# Mutational analysis of a nanobody against a DtxR-type helix-turn-helix protein

The target was an HTH dtxR-type domain-containing protein from Coprobacillaceae.

Target sequence: MNHEPIKMHQSSEDYLEAILMITKEKGTCRSVDVANKLGFRKSSVSVAMAKLAAEGFIEKKDSGELFLTEKGLAISTDILERHEFFMNWLMDMGVEESVAYEDACCMEHAMSADSFRKIKEFVKGK

Starting nanobody, numbered sequentially along the chain: QVQLQESGGGLVQPGGSLRLSCAASGTGSLTDVMGWYRQAPGKERELVASIIFGRNIYYAESVEGRFTISRDNVKNTLYLQMNSLKPEDTAMYYCRDFLTKSWGQGTQVTVSS

Here is the predicted structure of the unmutated complex.
């Protein structure tokens, strides 16, 4: 099976969204969970988590658990909104679910917040 | 879009307790990513507590151990139980739905003797 890492999608937004989704799925989130979900090496994810923590997007508790700060929640929920919008739009057009998921993942970080807002307004029949 | 309404604020003496409620109205329901904010006079609005998917709970350090966020999925209501209230907890308290980006109109909590 050719499942390549989503290296080109490893922006801070992808990590924050992953933390949110892992928390939904498991109730907790650790760096290893992020590495497993995104298909990245543990060392790379560890460096990324340290950077996100230093920038104020997450906190790492003494237990090793990752929590989204207010800044992290703002970003991750924005990205989740984009993901769901594009996924639903693609599926409404007849795109198969697994393909729509992968394409939505690519689309969700490709544009500014202003551009997304305008696309959303246009599609809703402004 | 979900409309949020807070209730349960009021005047209470130091050391007292209040329970705030936040409910969705209309045909909507609260999402799984909710929080409580507060804004004291002359200060910026700050996150007090959040609950993500019913499991991941955050508290601001100033309220940890005194406040408890919870959600009743049957009543579709978010709660903030506030114990051991202090004058510095005086603020307008707001419910926030992070997924819909909705705010409530706020409920005033005043802690004074």
């Amino acid at each position: 099976m050719n499942h390549e890492p989503i290296k080109m999608h490893q922006s801070s937004e992808d990590y924050l969204e992953a933390i949110l989704m892992i928390t939904k799925e498991k109730g907790t989130c650790r760096s290893v969970d992020v590495a497993n979900k995104l298909g990245f090496r543990k060392s790379s994810v560890s460096v990324a988590m340290a950077k996100l923590a230093a920038e104020g997007f997450i906190e790492k508790k003494d237990s090793g658990e990752l929590f989204l700060t207010e800044k992290g929640l703002a970003i991750s929920t924005d990205i989740l909104e984009r993901h769901e919008f594009f996924m639903n739009w693609l599926m409404d057009m007849g795109v198969e679910e697994s393909v729509a998921y992968e394409d939505a993942c690519c689309m969700e970080h490709a544009m500014s917040a202003d551009s997304f807002r305008k696309i959303k307004e246009f599609v809703k029949g402004k | 879009q979900v409309q949020l309404q807070e209730s349960g604020g009021g005047l209470v003496q130091p050391g007292g307790s209040l329970r705030l409620s936040c409910a969705a109205s209309g045909t909507g329901s609260l999402t799984d990513v909710m929080g409580w904010y507060r804004q004291a006079p002359g200060k910026e609005r700050e996150l007090v507590a959040s609950i993500i998917f019913g499991r991941n709970i955050y508290y601001a350090e100033s309220v940890e151990g005194r406040f408890t966020i919870s959600r009743d999925n049957v009543k579709n209501t978010l709660y903030l139980q506030m114990n051991s209230l202090k004058p510095e907890d005086t603020a307008m308290y707001y419910c926030r739905d992070f997924l819909t980006k909705s705010w409530g109109q706020g409920t005033q909590v005043t802690v004074s003797s």

All structures and binding effects reported here were computed, and none was measured.

## 1. Asn56→Gln and Tyr58→Asn

In the binder's CDR2, Asn56 lay against the target's Thr23 and Phe67, while Tyr58 grazed its Glu59. Mutating them to Gln and Asn yielded a much tighter predicted binder, which became the incumbent, or best design so far.

Gln56 kept the packing and added hydrogen bonds to the target backbone at Leu66 and Leu68. Asn58 packed on Phe67 and also bonded to the Leu68 backbone. Both amides seemed well placed to satisfy polar groups along this target strand, although their contributions were not separated.

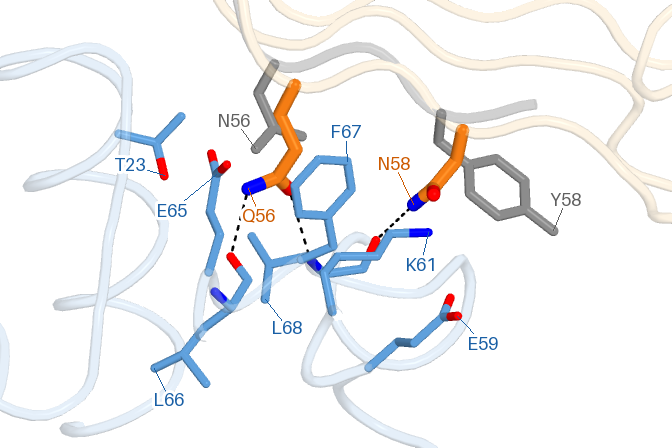
Asn56→Gln and Tyr58→Asn near target Thr23, Glu59 and Leu66 to Leu68, with old side chains gray, new ones orange and target residues blue. These views use one predicted model apiece and draw its polar contacts as dashes; the text follows the consensus of the predictions, so the two can differ.

## 2. Phe53→Leu, Gln56→Glu, Leu99→Ser and Lys101→Arg

In CDR2, Phe53 rested on the target's Leu20, Thr23 and Lys24, and Gln56 bonded to its strand. In CDR3, Leu99 contacted target Thr77 and Lys101 formed a salt bridge with Asp78. Modeling suggested that the four mutations greatly loosened binding relative to the incumbent.

No reliable pose emerged. Glutamate cannot donate hydrogen bonds as glutamine does, but the other mutations could equally have been responsible.

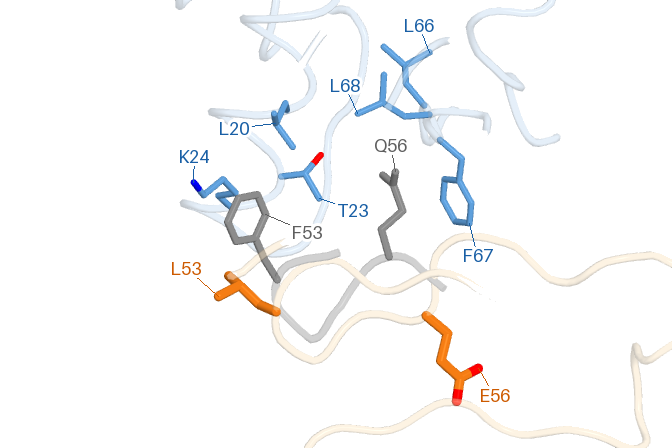
Gln56→Glu and Phe53→Leu with target Leu20, Thr23, Lys24 and Leu66 to Leu68.

## 3. Ile52→Leu and Phe98→Thr

Ile52 in CDR2 and Phe98 in CDR3 both packed against Leu73 on a target helix. The Leu52/Thr98 form was predicted to perform far worse than the incumbent.

Leu52 still reached Leu73, whereas Thr98 met Thr77 instead. Binder Arg55 gained backbone hydrogen bonds, but framework Tyr37 and Leu47 lost their hydrogen bond and packing, respectively, with target Glu70. A small polar residue was probably a poor substitute for the ring covering Leu73.

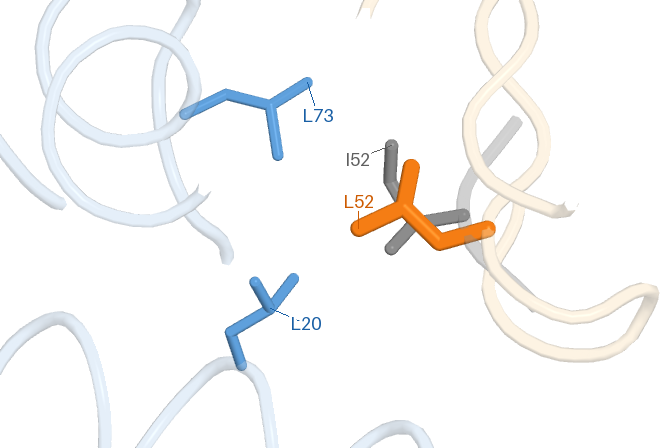
Ile52→Leu beside target Leu20 and Leu73.

## 4. Ile52→Leu and Ile57→Thr

Ile52 again started from its contact with target Leu73, while Ile57, also in CDR2, only brushed Phe67. The binder with Leu52 and Thr57 was expected to bind more avidly than the incumbent, and replaced it.

Leu52 now spanned the target's Thr23 and Leu73, perhaps because it branches farther from the backbone, while Thr57 remained peripheral. Gln56 exchanged its bond to target Leu68 for one to Glu65, Asn58 bonded to Glu59, and Arg55 to the Lys26 backbone. This pointed to Thr98 as the likelier liability in design 3.

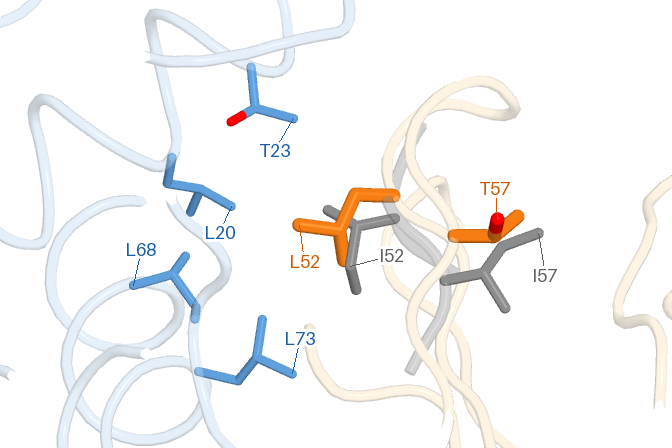
Ile52→Leu and Ile57→Thr with target Leu20, Thr23, Leu68 and Leu73.

## 5. Phe53→Tyr and Leu99→Tyr

Phe53 lay across the target's Leu20, Thr23 and Lys24, and Leu99 against its Thr77. Placing tyrosine at both positions was likely neutral for binding, and the incumbent was retained.

Tyr53 preserved the ring's contacts. Tyr99 left Thr77 for target Leu80, Glu81 and Glu84, hydrogen bonding to the last. The new interactions may simply have offset the lost one.

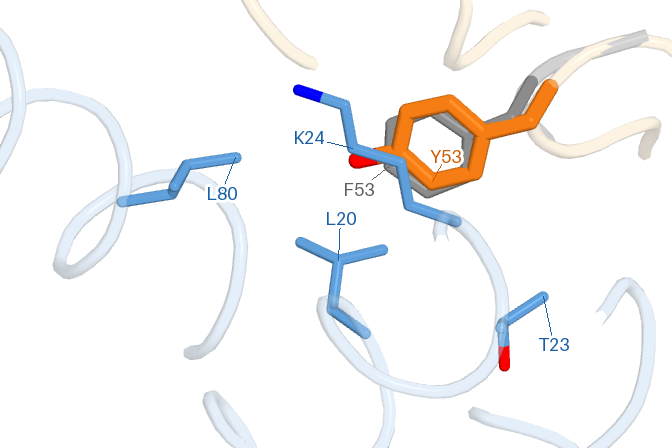
Phe53→Tyr with target Leu20, Thr23, Lys24 and Leu80.

## 6. Val33→Asn, Leu52→Tyr, Gln56→Trp and Phe98→Val

Val33 in CDR1 skimmed target Leu73 and Thr77, Leu52 and Phe98 packed on Leu73, and Gln56 bonded to Glu65 and the Leu66 backbone. Together, the mutations yielded a far looser predicted binder than the incumbent.

The complex could not be modeled with confidence. Reshaping the cover over Leu73 while removing the amide at position 56 plausibly disturbed both packing and hydrogen bonding.

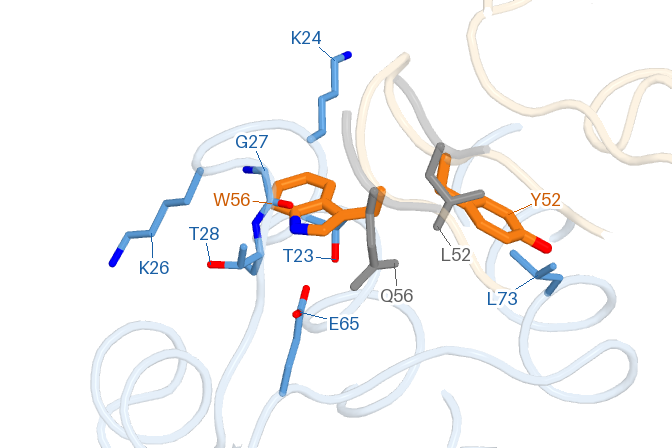
Gln56→Trp and Leu52→Tyr, laid onto the earlier pose, near target Thr23, Lys24, Glu65 and Leu73.

## 7. Leu52→Val and Asn58→Val

Leu52 bridged the target's Thr23 and Leu73, while Asn58 packed on Phe67 and hydrogen bonded to Glu59 and Lys61. The modeled complex suggested that the two valines loosened binding relative to the incumbent.

Val52 reached only Leu73, and Val58 kept Phe67 but could offer no side-chain hydrogen bonds. Binder Val33 gained packing on Leu73, while Arg55 lost its bond to Lys26. Shorter reach at 52 and lost polarity at 58 may both have contributed.

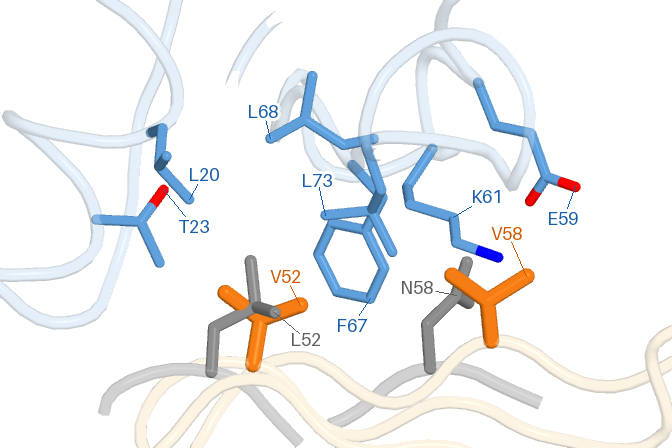
Asn58→Val and Leu52→Val with target Thr23, Glu59, Lys61, Phe67 and Leu73.

## 8. Tyr59→Phe and Lys101→Leu

Tyr59 in CDR2 made marginal contact with target Lys61, whereas Lys101 formed salt bridges with Asp78 and Glu81. The Phe59/Leu101 form performed far worse than the incumbent in the predictions.

Phe59 remained marginal, and Leu101 found no stable partner. Removing a positive charge opposite an acidic helix surface was the more evident explanation, although it was not tested alone.

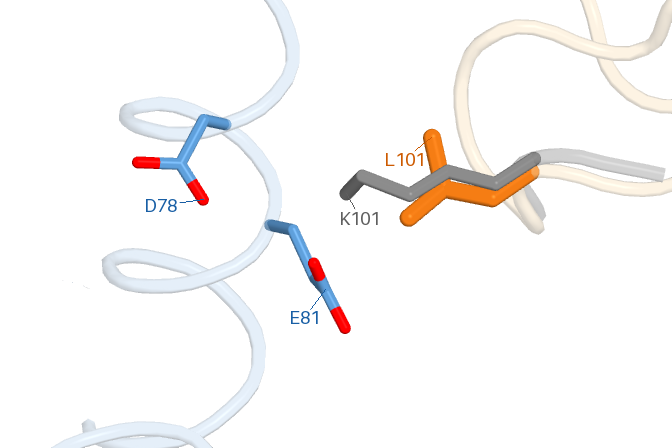
Lys101→Leu opposite target Asp78 and Glu81.

## 9. Tyr59→Phe and Phe98→Leu

Tyr59 sat at the fringe by target Lys61, and Phe98 rested on Leu73. The binder with Phe59 and Leu98 was expected to bind far less avidly than the incumbent.

Phe59 made no lasting contact, and Leu98 only grazed target Leu73 and Thr77. Lys101 traded its Glu81 salt bridge for a hydrogen bond to Thr77. Hydrophobicity alone seemed insufficient at position 98, though Phe59, shared with design 8, could have harmed both designs.

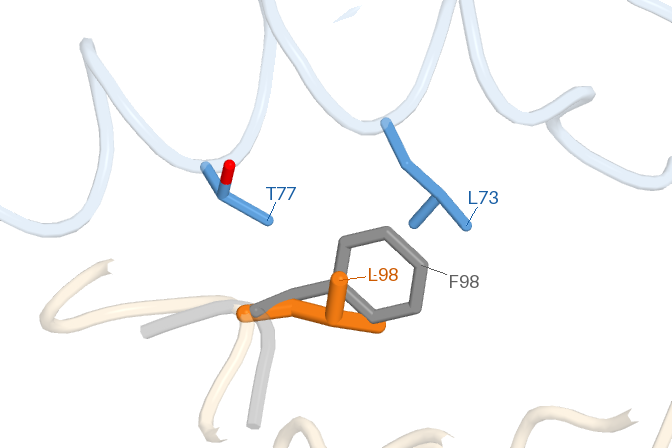
Phe98→Leu with target Leu73 and Thr77.

## 10. Phe53→Leu and Leu99→Phe

Phe53 covered the target's Leu20, Thr23 and Lys24, and Leu99 touched its Thr77. Exchanging the two residue types was likely detrimental to binding relative to the incumbent.

Phe99 added target Leu80, but Leu53 retained only Lys24. Binder Asp32 gained a salt bridge with Lys24, while Leu52 left Leu73 and Gln56 and Asn58 lost their bonds to Glu65 and Glu59. The ring at 53 may have helped to seat the whole of CDR2.

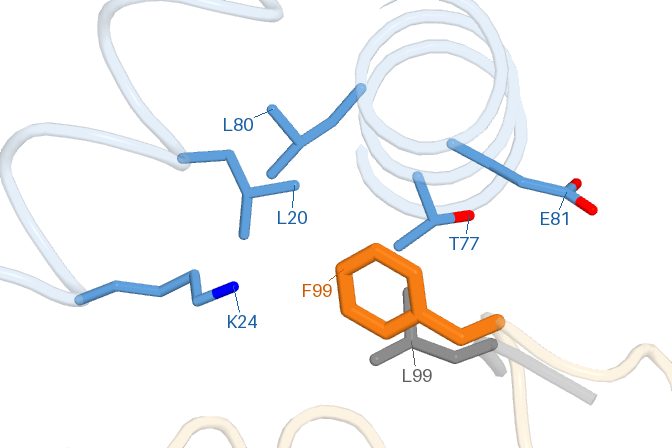
Leu99→Phe with target Thr77, Leu80 and Glu81.

## 11. Leu52→Pro and Asn58→Glu

Leu52 packed between target Thr23 and Leu73, and Asn58 bonded to Glu59 and Lys61. Introducing proline and glutamate yielded a much looser predicted binder than the incumbent.

The model gave no dependable placement. Proline may have distorted CDR2, and Glu58 would have brought a negative charge near the target's Glu59.

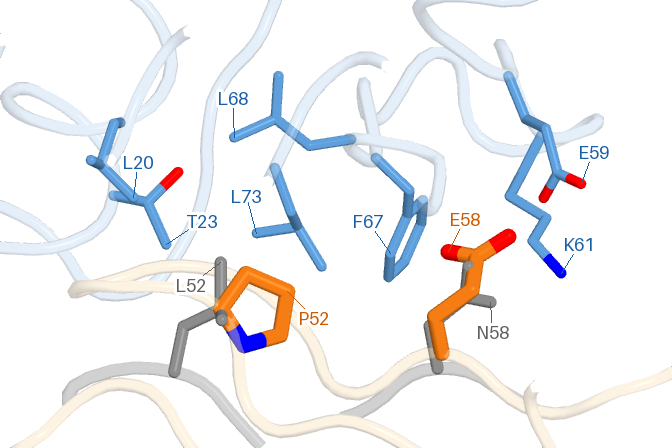
Asn58→Glu and Leu52→Pro, laid onto the earlier pose, near target Thr23, Glu59, Lys61 and Leu73.

## 12. Leu52→Trp, Phe53→Tyr, Arg55→His and Leu99→Phe

Leu52 and Phe53 shared the target's Thr23, and Leu99 met Thr77. Arg55, in CDR2, bonded to the target backbone at Lys24 and Lys26 and packed on Lys26 and Gly27. Modeling suggested that these mutations greatly loosened binding relative to the incumbent.

Trp52 extended to target Phe67 and Leu68, and Phe99 to Leu80, but Tyr53 lost Thr23 and His55 kept only Gly27. Hydrogen bonds from Gln56 and Asn58 to Glu65, Leu66 and Glu59 disappeared. The bulky indole may have gained packing by displacing its polar neighbors.

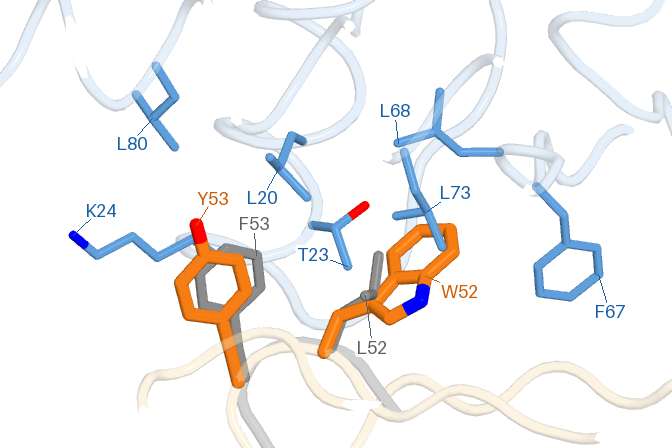
Leu52→Trp and Phe53→Tyr with target Leu20, Thr23, Lys24, Phe67, Leu68 and Leu73.

## 13. Val33→Ile, Met34→Leu, Phe53→Trp and Leu99→Met

In CDR1, Val33 lightly touched target Leu73 and Thr77, and Met34 had no steady partner. Phe53 lay on Leu20, Thr23 and Lys24, and Leu99 on Thr77. The mutated form was predicted to outperform the incumbent and took its place.

Ile33 packed on target Leu20 and Thr77. Trp53 kept the earlier contacts, added Leu80 and hydrogen bonded to the Leu20 backbone. Met99 also reached Leu80, binder Leu52 gained Leu20, and Leu34 stayed out of contact. Larger or longer side chains apparently covered the hydrophobic helical surface more fully, though no mutation could be credited individually.

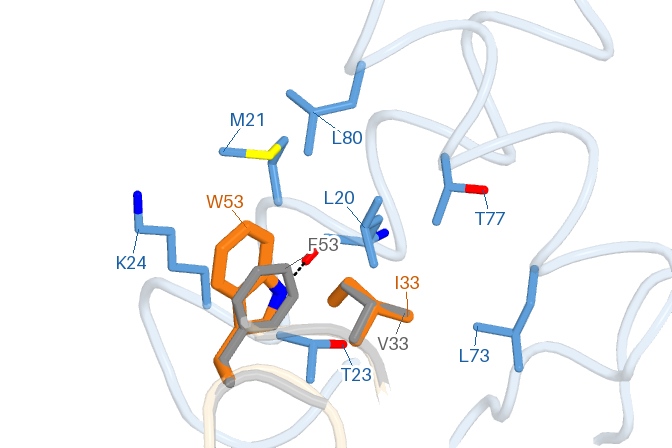
Phe53→Trp and Val33→Ile with target Leu20, Thr23, Lys24, Thr77 and Leu80.

## 14. Ile33→Thr, Leu52→Arg, Trp53→Phe and Phe98→Ser

Ile33, Leu52 and Trp53 converged on the target's Leu20, while Phe98 packed on Leu73 and Thr77. The binder with all four mutations was expected to bind far less avidly than the incumbent.

No credible pose was found. Threonine, arginine and serine would have placed polar or charged groups against the target's leucines, a likely cost in desolvation.

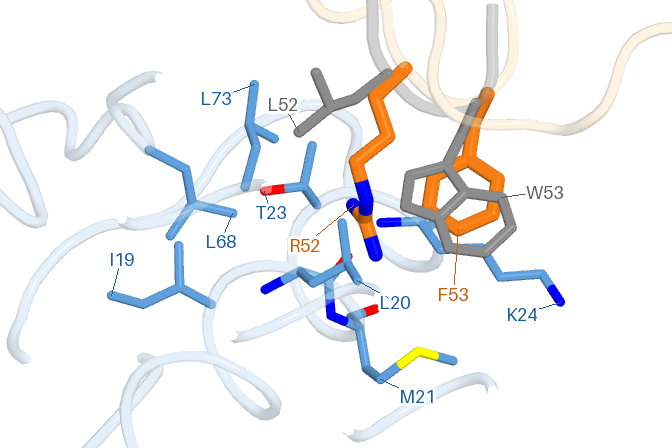
Trp53→Phe and Leu52→Arg, laid onto the earlier pose, near target Leu20, Thr23, Lys24 and Leu73.

## 15. Arg55→Thr and Phe98→Leu

Arg55 hydrogen bonded to the target backbone from Lys24 to Lys26, at the end of a helix. Phe98 covered Leu73 and Thr77, bonding to the latter through its own backbone. The two mutations were likely detrimental to binding relative to the incumbent.

Thr55 merely brushed target Gly27, and Leu98 kept only Leu73. Binder Ile33 and Leu52 lost some packing, and Tyr37 its bond to Glu70. Arginine probably suited the free carbonyls typical of a helix end, which threonine was too short to reach.

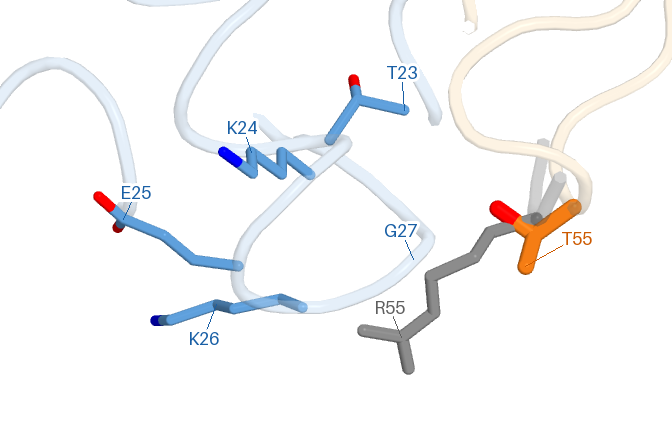
Arg55→Thr beside target Thr23 to Gly27.

## 16. Trp53→Ser and Arg55→Lys

Trp53 spanned the target's Leu20, Thr23, Lys24 and Leu80, with Arg55 capping the adjacent helix end. The Ser53/Lys55 mutations yielded a looser predicted binder than the incumbent.

Ser53 contacted only target Lys24, bonding to its backbone, and binder Asp32 formed a salt bridge with the same residue. Lys55 packed on Gly27 without arginine's hydrogen bonds, suggesting that charge alone did not reproduce them. The new polar contacts apparently did not make up for these losses.

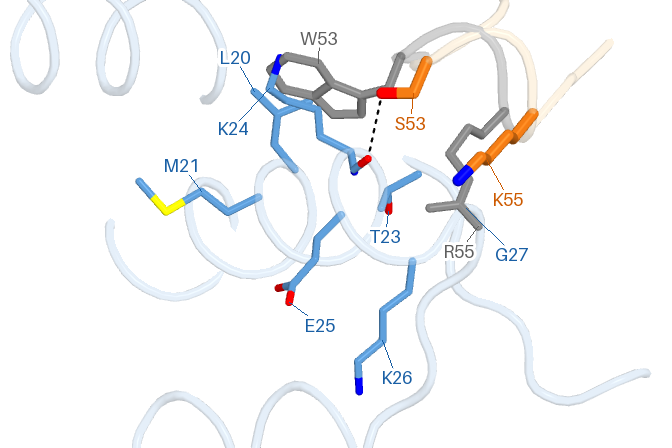
Trp53→Ser and Arg55→Lys with target Leu20 and Thr23 to Gly27.

## 17. Ile33→Leu, Leu52→Tyr, Asn58→Ser and Phe98→Val

Ile33, Leu52 and Phe98 together covered target Leu20, Thr23, Leu73 and Thr77, while Asn58 bonded to Lys61. The modeled complex suggested that the mutations greatly loosened binding relative to the incumbent.

The binder shifted on the target. Leu33 made only glancing contacts, Tyr52 kept only Leu20, Ser58 lost the Lys61 bond, and Val98 still packed on Leu73 and Thr77. Hydrogen bonds from Tyr37 and Trp53 also disappeared. As with tryptophan, a ring at 52 may have been too large.

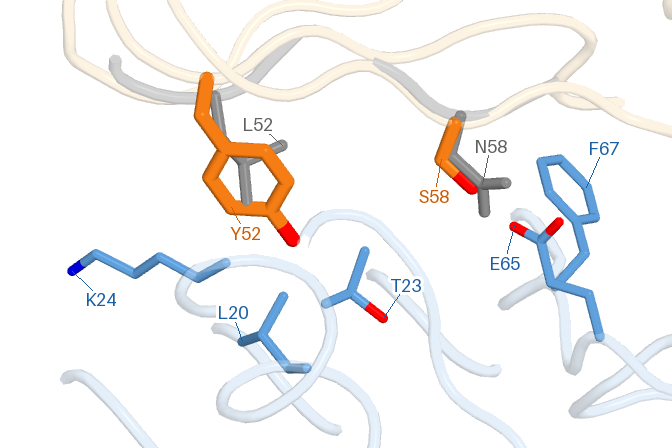
Leu52→Tyr and Asn58→Ser, with the old binder laid onto the new pose, near target Leu20, Thr23, Glu65 and Phe67.

## 18. Ile33→Val, Ser50→Thr, Leu52→Lys and Arg55→Lys

Ile33 and Leu52 packed on target Leu20, Ser50 in CDR2 grazed Leu73, and Arg55 bonded to the helix end. The mutated form was predicted to perform far worse than the incumbent.

Its position on the target was unresolved. As in design 14, a charge at position 52 among the target's leucines was a plausible but unisolated cause.

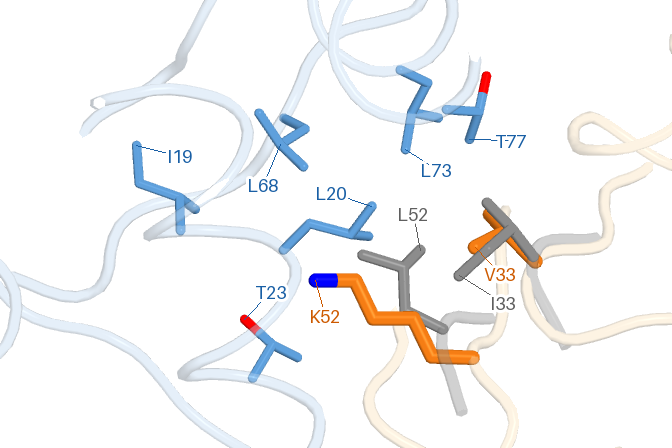
Leu52→Lys and Ile33→Val, laid onto the earlier pose, near target Leu20, Thr23, Leu73 and Thr77.

## The final design and the preferences of the target

Design 13 was the best overall, with a confidently modeled interface and far better predicted binding than the start. It carried Val33→Ile, Met34→Leu, Ile52→Leu, Phe53→Trp, Asn56→Gln, Ile57→Thr, Tyr58→Asn and Leu99→Met.

Final sequence: QVQLQESGGGLVQPGGSLRLSCAASGTGSLTDILGWYRQAPGKERELVASILWGRQTNYAESVEGRFTISRDNVKNTLYLQMNSLKPEDTAMYYCRDFMTKSWGQGTQVTVSS

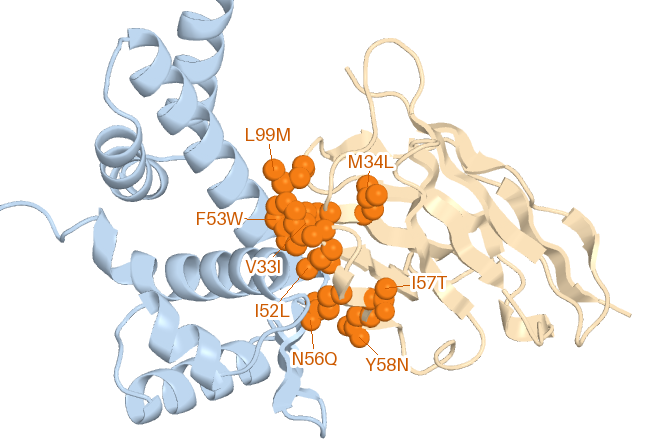
The final complex, with the target pale blue, the binder pale orange and side chains that differ from the start as orange spheres.

Because mutations were always combined, preferences at single positions remain inferences. The predictions favored close hydrophobic cover of the target's Leu20, Thr23, Leu73, Thr77 and Leu80. On the binder, this meant isoleucine at 33, a medium aliphatic residue such as leucine at 52, an aromatic ring at 53, best represented by tryptophan, and phenylalanine at 98. Position 99 appeared more tolerant, with methionine reaching Leu80.

Around this core, the predictions favored Arg55 at the target's helix end, the amides Gln56 and Asn58 along its strands, and a positive Lys101 opposite its Asp78. Framework Tyr37 and Leu47 completed the interface at target Glu70. The designs predicted to fare worse argued against charge, proline or aromatic bulk at 52, smaller residues at 53 or 98, replacement of Arg55, acidic residues at 56 or 58, and loss of the charge at 101.